The target is a membrane protein from Pandoraea, or possibly one domain of it: MEPECEKYVNPTPVAAATSAPVKRITLDASLLFGFNQFALSDLRPEGRAKLDSIAASLGDNVAHGERIKVAGYTDRIGSQAYNQQLSLHRAQTVRDYFASRGIDAHRIDAVGMGSANPVSSECPDGRSTAAVQCLAVDRRVTIETVPVVASQPH

The starting minibinder has 65 residues: DFSDEYYSLMENLIDQYIYAKKNGLKDGIIKLLNTGKTFTVEEFDKIKKERGGDIDELLKVLFKQ

Folding the sequences together gives this model.
């Protein structure tokens, strides 16, 4: 049972042993961004449609006090400082888009992860065109819900 | 010697190429930002085959360095 202040006039048993599932969605940068790697004005129509669908699905999570974490990522190519800035900009663009669709921006944490946590495997070393294509899955944005702590302060 | 921005432009061009290939857009147009240069998927395939073992070499061809 989650130890929190009851919202109800009378105590009601709840299935406190089960928390809501964490939603985790990954979107490739190639899907989201057309001719610019992070600009809001350059979101592809398909990317906008996907973000709209995600925003609609997050309404209940935010209404129940959950936070949204948007993390941007790059591949390993380029300087760490540039990649940190690019990844942050990607995350900020997605956060700003969600805010424009009515999600409370104060509930959305945008973070840049640079080239951390690669998901690609067995890609060629260096920066050949084959390597850049192989690393495409690392160029992404992730969107996850952050569950409410087991007790909710009032 | 190319800056981080040029590497990013090449990655973006390759991402456009990946998107076009994934969606069956063989006549799709991809664009090298800030240059006005455009390519079909087929044209870019040819450039990659002829010149593109390394993105540094591809950048030289596309920016005439």
């Amino acid at each position: 049972m989650e130890p929190e202040c009851e919202k109800y006039v009378n105590p009601t048993p709840v299935a406190a042993a089960t928390s809501a599932p964490v939603k985790r969605i990954t979107l490739d940068a190639s899907l989201l961004f057309g001719f610019n790697q992070f600009a809001l004005s350059d979101l592809r129509p398909e990317g906008r449609a996907k973000l709209d669908s995600i925003a609609a699905s997050l309404g209940d999570n935010v209404a129940h006090g959950e936070r949204i974490k948007v993390a941007g990522y790059t591949d390993r190519i380029g300087s760490q400082a540039y990649n940190q800035q690019l990844s942050l900009h990607r995350a900020q663009t997605v956060r700003d888009y969600f805010a424009s669709r009515g999600i409370d921006a104060h509930r959305i944490d945008a973070v840049g992860m640079g080239s951390a946590n690669p998901v690609s495997s067995e890609c060629p070393d260096g920066r050949s065109t084959a390597a850049v294509q192989c690393l495409a899955v690392d160029r992404r944005v992730t969107i996850e819900t952050v569950p409410v702590v087991a007790s909710q302060p009032h | 010697d190319f800056s981080d921005e040029y590497y990013s432009l090449m990655e973006n061009l390759i991402d456009q190429y990946i998107y076009a290939k994934k969606n069956g857009l063989k006549d799709g147009i991809i664009k090298l930002l800030n240059t006005g240069k455009t390519f079909t998927v087929e044209e870019f395939d040819k450039i990659k085959k002829e010149r593109g073992g390394d993105i540094d070499e591809l950048l030289k061809v596309l920016f005439k360095q």

The binder's first helix lies across a target site that includes hydrophobic Phe35, Ile77, Tyr82 and Val132, polar Gln37, Ser79 and Gln133, and several arginines. Its third helix meets the target around Arg127 and Thr129. All structures and binding effects here are computed, not measured. Each trial makes substitutions in the template, the best design so far.

Is the binder better with glutamate 11 to threonine and tyrosine 19 to arginine? Glu11 packs on target Val132 and Arg139, near the like-charged Asp75, while Tyr19 packs on target Arg44 and hydrogen-bonds to Glu46.

No, it is predicted to be poorer. Thr11 keeps only target Arg139, and Arg19 trades a hydrogen bond for a positive charge beside Arg44. Either change could be costly.

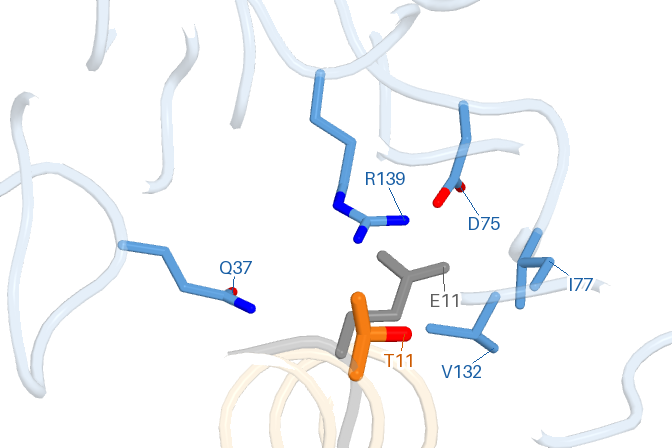
Glutamate 11 to threonine, with the old side chain gray, the new one orange, and target residues, including Asp75, Val132 and Arg139, blue. Only one of the repeated predictions is pictured each time, with dashes for its possible hydrogen bonds; the text goes by what most predictions agree on, which may be fewer bonds.

What would you expect from leucine 33 to alanine and lysine 48 to isoleucine? Leu33 rests on target Phe35, and Lys48 touches target Thr129 and hydrogen-bonds to Gln133.

Expect stronger binding, so this becomes the template. Ala33 only grazes the target, Ile48 keeps Thr129 but loses the hydrogen bond, and binder Gln16 gains contact with target Gly34. These contacts do not readily explain the improvement.

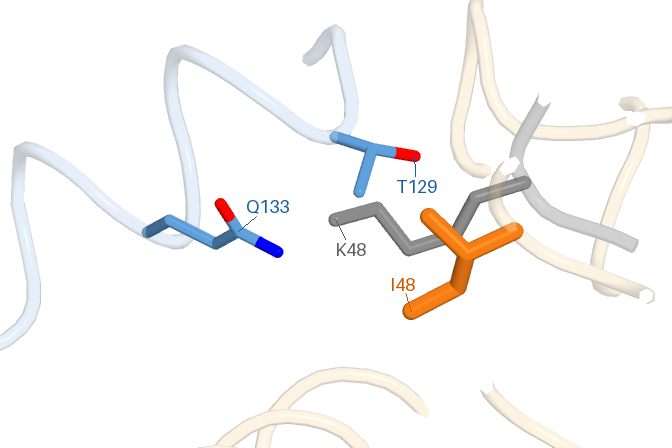
Lysine 48 to isoleucine, with target Thr129 and Gln133.

Is binding stronger or weaker with glutamate 11 to threonine, isoleucine 18 to threonine and isoleucine 55 to leucine? Glu11 still sits near target Asp75, Ile18 packs on target Gln133, and Ile55 touches target Arg127 and Val132.

Stronger, by prediction, and all three carry forward. In a shifted pose, Thr11 hydrogen-bonds to target Gln37, Thr18 skims Gln133 and Leu55 packs on Thr129. Binder Tyr7 now hydrogen-bonds to target Asp75. Removing the negative charge near Asp75 may help, though it was not enough in the first trial.

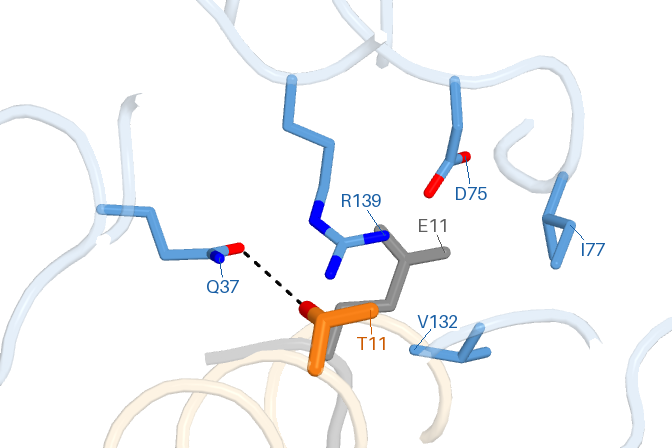
Glutamate 11 to threonine, with target Gln37, Asp75 and Val132.

Imagine threonine 11 to serine, asparagine 12 to aspartate and tyrosine 19 to arginine. Thr11 touches target Gln37 and Val132, Asn12 bonds to target Phe35's backbone, and Tyr19 contacts target Leu31, Arg44 and Glu46. How would affinity compare?

Predicted affinity is lower. Ser11 scarcely reaches the target, Asp12 loses the backbone bond, and Arg19 bonds to target Ser30's backbone but sits near Arg44. Losing threonine's methyl group may loosen the fit.

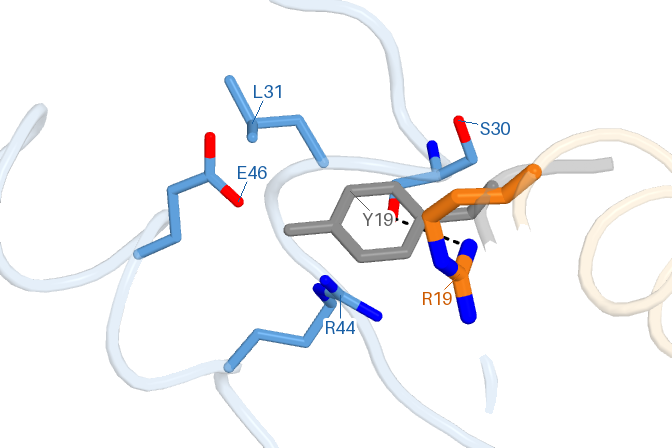
Tyrosine 19 to arginine, with target Ser30, Leu31, Arg44 and Glu46.

Is the binder stronger with phenylalanine 2 to tyrosine, aspartate 4 to serine, isoleucine 14 to glutamate and leucine 59 to aspartate? On the target, Phe2 touches Arg127, Asp4 hydrogen-bonds to Ser79, Ile14 packs on Thr129, Val132 and Gln133, and Leu59 meets Thr129.

No, it is predicted to be far weaker, and no reliable pose emerges. Putting charges in place of two hydrophobic contacts is a plausible cause.

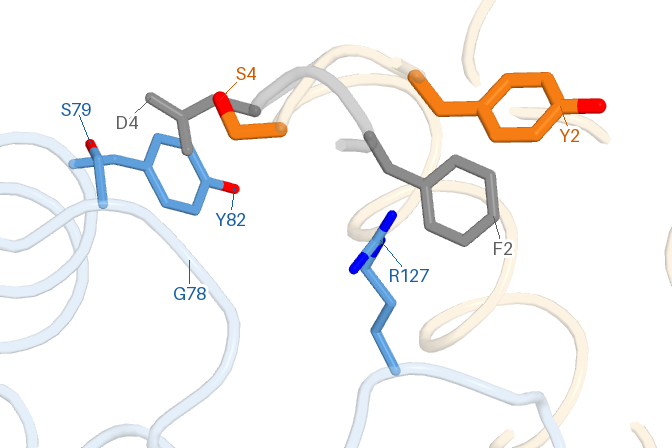
Aspartate 4 to serine and phenylalanine 2 to tyrosine, laid onto the template's pose near target Ser79, Tyr82 and Arg127.

Do leucine 55 to serine, aspartate 56 to leucine and leucine 59 to histidine strengthen binding? All three original residues touch target Thr129, and Asp56 hydrogen-bonds to it.

No, modelled binding weakens greatly. Ser55 bonds to target Arg127's backbone, but Leu56 and His59 find no lasting contact. The third helix probably loses much of its hold.

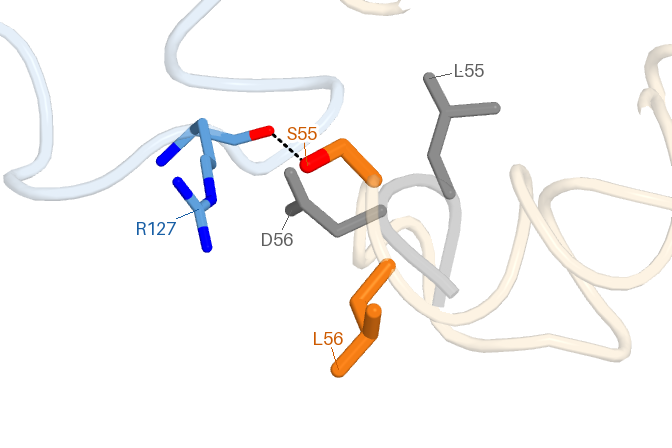
Leucine 55 to serine and aspartate 56 to leucine near target Arg127, with the old binder laid onto the new pose.

Is the binder better with aspartate 1 to serine and aspartate 4 to methionine? Asp1 has no stable partner, whereas Asp4 packs on target Tyr82 and hydrogen-bonds to both the backbone and side chain of Ser79.

No, it is predicted to be poorer. Ser1 stays free, and Met4 packs on target Gly78 and Tyr82 in a shifted pose. Methionine cannot replace the Ser79 bonds, which likely explains the loss.

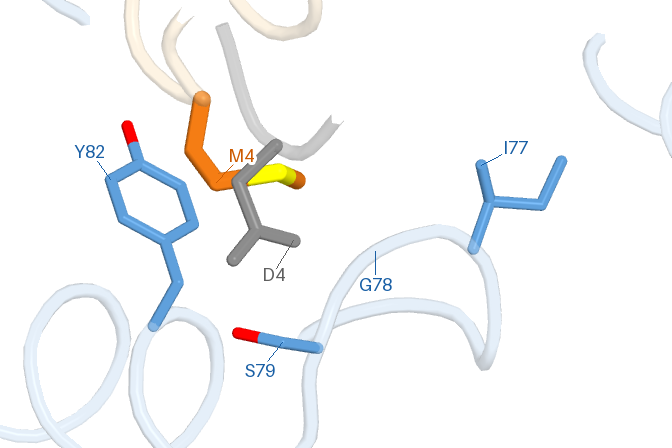
Aspartate 4 to methionine, with target Gly78, Ser79 and Tyr82.

What would you expect from tyrosine 7 to phenylalanine, threonine 11 to asparagine, tyrosine 19 to arginine and lysine 31 to leucine? These positions hydrogen-bond to target Asp75, Gln37 and Glu46 and pack on target Phe35, respectively.

Expect much weaker binding. Phe7 moves to target Arg127, Asn11 keeps only Val132, Arg19 again approaches Arg44, and Leu31 stays on Phe35. The original hydrogen bonds all vanish, which may contribute.

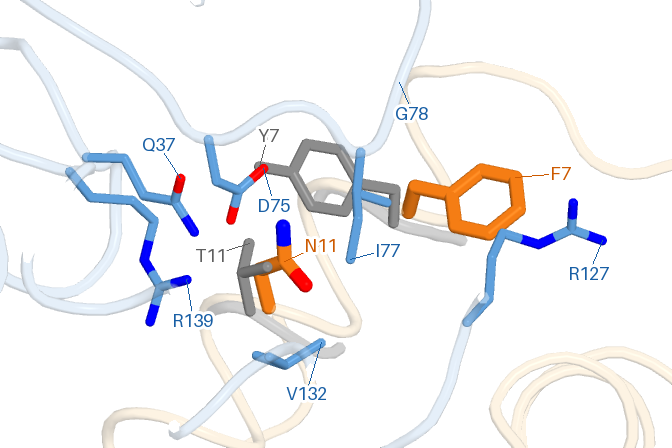
Tyrosine 7 to phenylalanine and threonine 11 to asparagine, with target Gln37, Asp75, Arg127 and Val132.

Is binding stronger or weaker with aspartate 1 to arginine, isoleucine 14 to proline and lysine 31 to phenylalanine? Asp1 is free, Ile14 packs around target Val132, and Lys31 lies on target Phe35.

Far weaker, by prediction, with no dependable pose. Proline lacks the backbone hydrogen a helix needs, so it may disrupt the main binding helix.

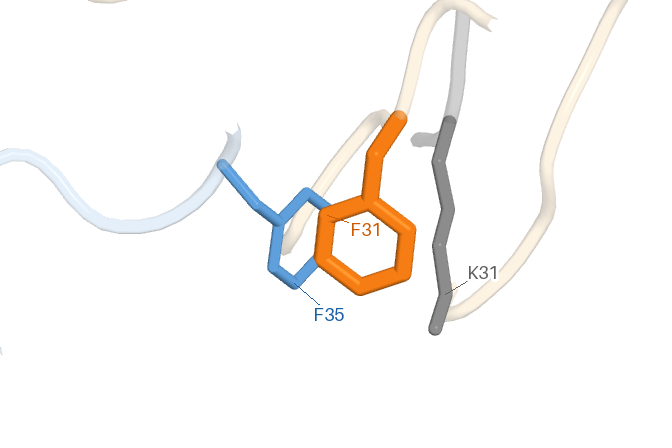
Lysine 31 to phenylalanine, laid onto the template's pose beside target Phe35.

Imagine aspartate 1 to serine, asparagine 12 to aspartate and leucine 59 to methionine. Asp1 has no partner, Asn12 bonds to target Phe35's backbone, and Leu59 touches target Thr129. How would affinity compare?

Computed affinity is lower. Asp12 bonds to target Asn36's backbone instead, Met59 loses Thr129, and binder Tyr7 leaves target Gly78 and Tyr82. The lost packing may be responsible.

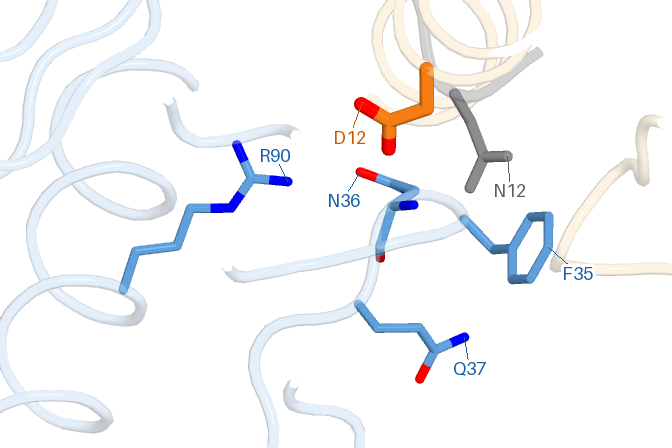
Asparagine 12 to aspartate, with target Phe35 and Asn36.

Is the binder stronger with aspartate 1 to serine, serine 8 to glutamate and leucine 13 to phenylalanine? Only Ser8 has a steady contact, a hydrogen bond to target Tyr82.

No, it is predicted to be much weaker. Glu8 keeps that bond, and Ser1 and Phe13 stay off the target. Binder Tyr7 loses some packing, but the contacts hardly explain so large a drop.

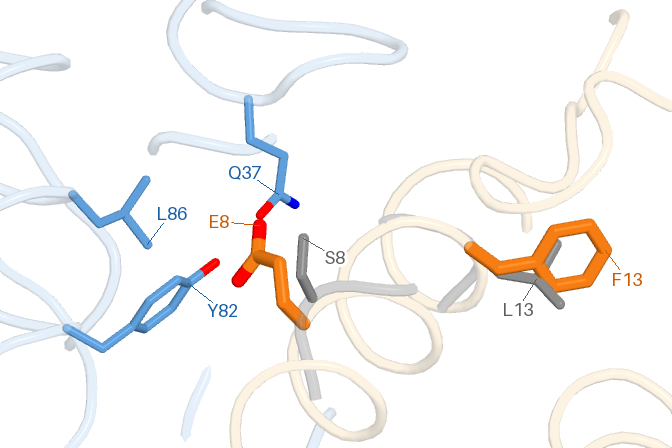
Serine 8 to glutamate and leucine 13 to phenylalanine, with target Gln37, Tyr82 and Leu86.

Do asparagine 12 to aspartate and isoleucine 48 to aspartate strengthen binding? Asn12 bonds to target Phe35's backbone, and Ile48 has no steady contact in this template.

No, predicted binding roughly matches the template, which is kept. Asp12 only brushes target Gly34 and Phe35, while Asp48 hydrogen-bonds to target Thr129. The loss and gain may cancel.

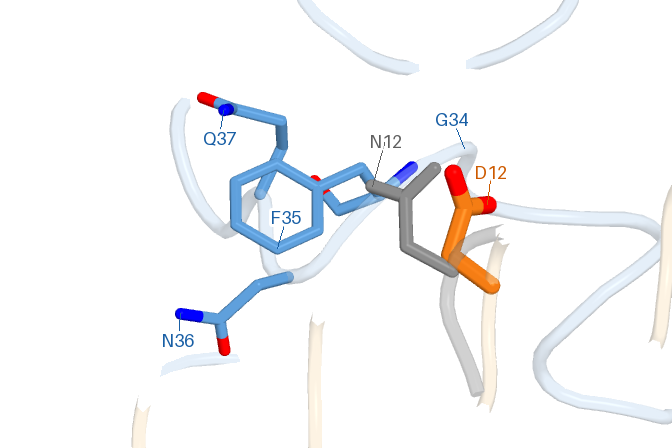
Asparagine 12 to aspartate, with target Gly34 and Phe35.

Is the binder better with aspartate 1 to tyrosine, aspartate 4 to valine and threonine 11 to valine? Asp1 is free, Asp4 bonds to target Ser79, and Thr11 to target Gln37.

No, it is predicted to be far poorer. Tyr1 finds no partner, Val4 packs on target Tyr82, and Val11 on Val132 and Arg139. Neither valine side chain can hydrogen-bond, and packing apparently fails to compensate.

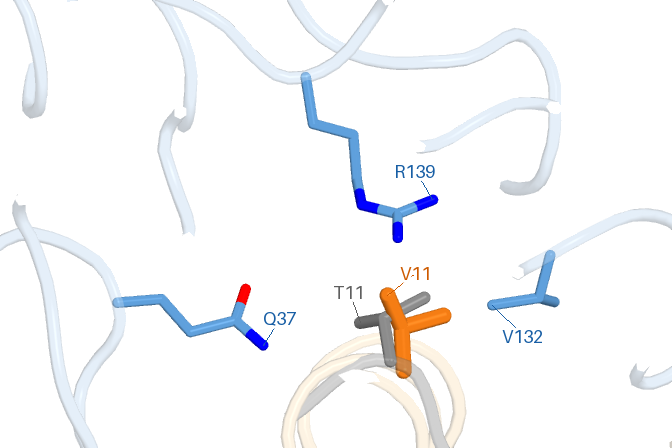
Threonine 11 to valine, with target Gln37, Val132 and Arg139.

What would you expect from aspartate 4 to tyrosine and leucine 59 to serine? Asp4 bonds to target Ser79, and Leu59 packs on target Thr129.

Expect far weaker binding. Tyr4 lies against target Gly78 and Ser79 without hydrogen-bonding, and Ser59 loses contact. Two separate footholds probably loosen together.

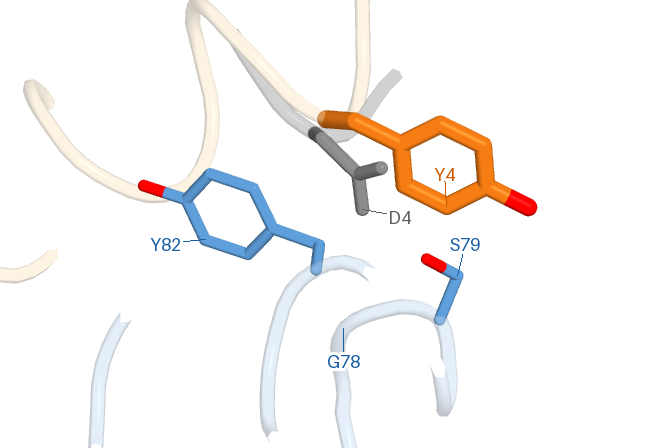
Aspartate 4 to tyrosine, with target Gly78, Ser79 and Tyr82.

Is binding stronger or weaker with tyrosine 19 to isoleucine, lysine 31 to methionine and leucine 32 to phenylalanine? Tyr19 contacts target Leu31, Arg44 and Glu46, Lys31 packs on target Phe35, and Leu32 grazes it.

Neither: it is predicted to be about level, and the template stays. Met31 keeps target Phe35, while Ile19 and Phe32 make no stable contact. Tyr19's contacts therefore seem dispensable.

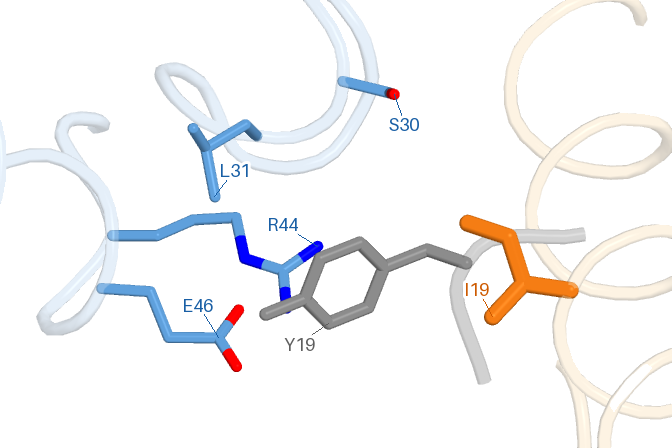
Tyrosine 19 to isoleucine, with target Leu31, Arg44 and Glu46.

Imagine serine 8 to phenylalanine and threonine 11 to arginine, replacing small residues that hydrogen-bond to target Tyr82 and Gln37. How would affinity compare?

Predicted affinity is lower. Yet Phe8 packs on target Asn36, Phe38, Tyr82 and Leu86, and Arg11 forms a salt bridge with target Asp75. The pose shifts, perhaps to accommodate their bulk, but the contacts alone do not explain the loss.

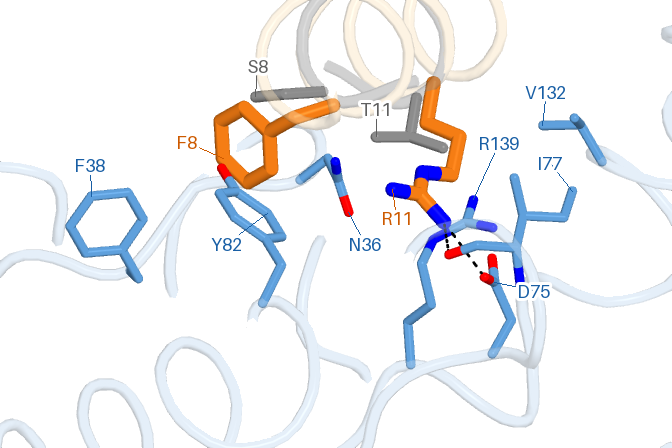
Threonine 11 to arginine and serine 8 to phenylalanine, with target Phe38, Asp75 and Tyr82.

Is the binder stronger with aspartate 4 to leucine and tyrosine 19 to methionine? Asp4 hydrogen-bonds to target Ser79, and Tyr19 to target Glu46.

No, modelled binding is far weaker. Leu4 keeps only target Tyr82, and Met19 has no lasting partner. Since losing Tyr19's contacts was tolerated earlier, the missing Ser79 bonds are the likelier cause.

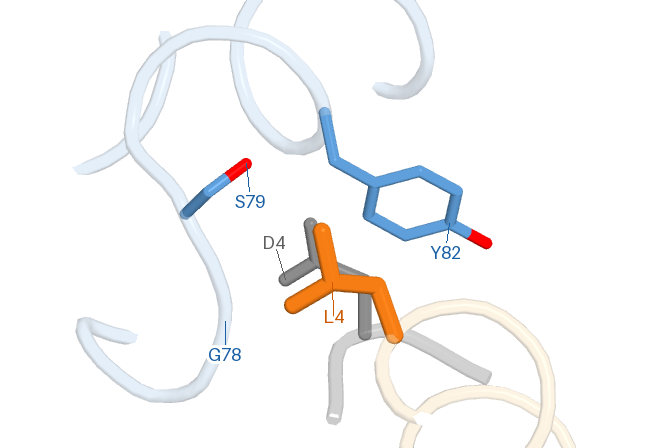
Aspartate 4 to leucine, with target Gly78, Ser79 and Tyr82.

Do serine 8 to glutamate, leucine 9 to isoleucine, tyrosine 19 to arginine and asparagine 23 to alanine strengthen binding? Ser8 bonds to target Tyr82 and Tyr19 to target Glu46, while Leu9 and Asn23 have no steady partners.

Yes, stronger binding is predicted, and all four are kept. In a shifted pose, Glu8 packs on target Tyr82 and forms a salt bridge with Arg90, and Ile9 reaches target Gln37. Ala23 stays free. The gains may outweigh Arg19's repulsion from target Arg44, although Glu8 also appeared in a losing variant, without that bridge.

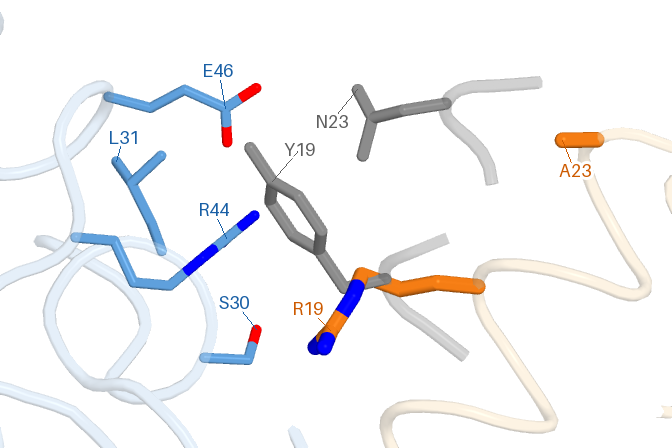
Tyrosine 19 to arginine and asparagine 23 to alanine, with target Ser30, Arg44 and Glu46.

This is the best design overall, with a confidently modelled interface and far better predicted binding than the start: DFSDEYYEIMTNLIDQYTRAKKAGLKDGIIKLANTGKTFTVEEFDKIIKERGGDLDELLKVLFKQ

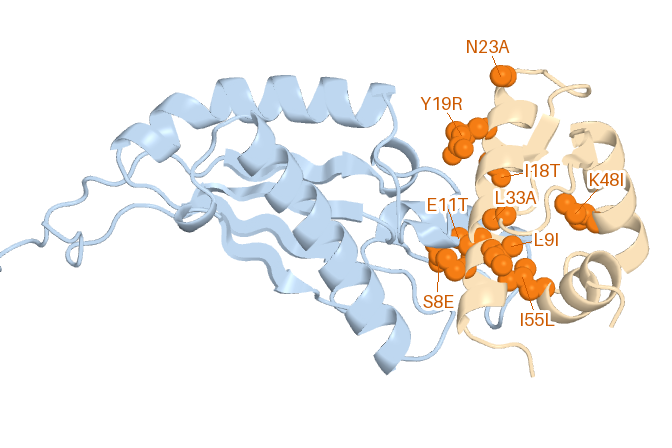
The final complex, with the target pale blue, the binder pale orange and side chains that differ from the start as orange spheres.

What does this target want from a binder? The predictions favor a first helix with aspartate at position 4, bonded to target Ser79, and hydrophobic isoleucine at 14, against target Val132. Every variant replacing either fares worse, though none changes it alone. They also favor tyrosine at 7, by target Ile77 and Arg127, and compact threonine at 11, on Val132 and Arg139. In the best design, binder Glu8, Asp15 and Asp56 pair with target Arg90, Arg139 and Arg127, while binder Asn12, Gln16 and Lys31 cover target Phe35. On the third helix, leucines at 55 and 59 are favored, although only Leu55 touches the target in the final model. Position 19 appears tolerant.

The predictions argue against hydrophobic side chains at 4, charge or proline at 14, replacing Leu59, and adding bulk at 8 and 11 together merely to gain contacts.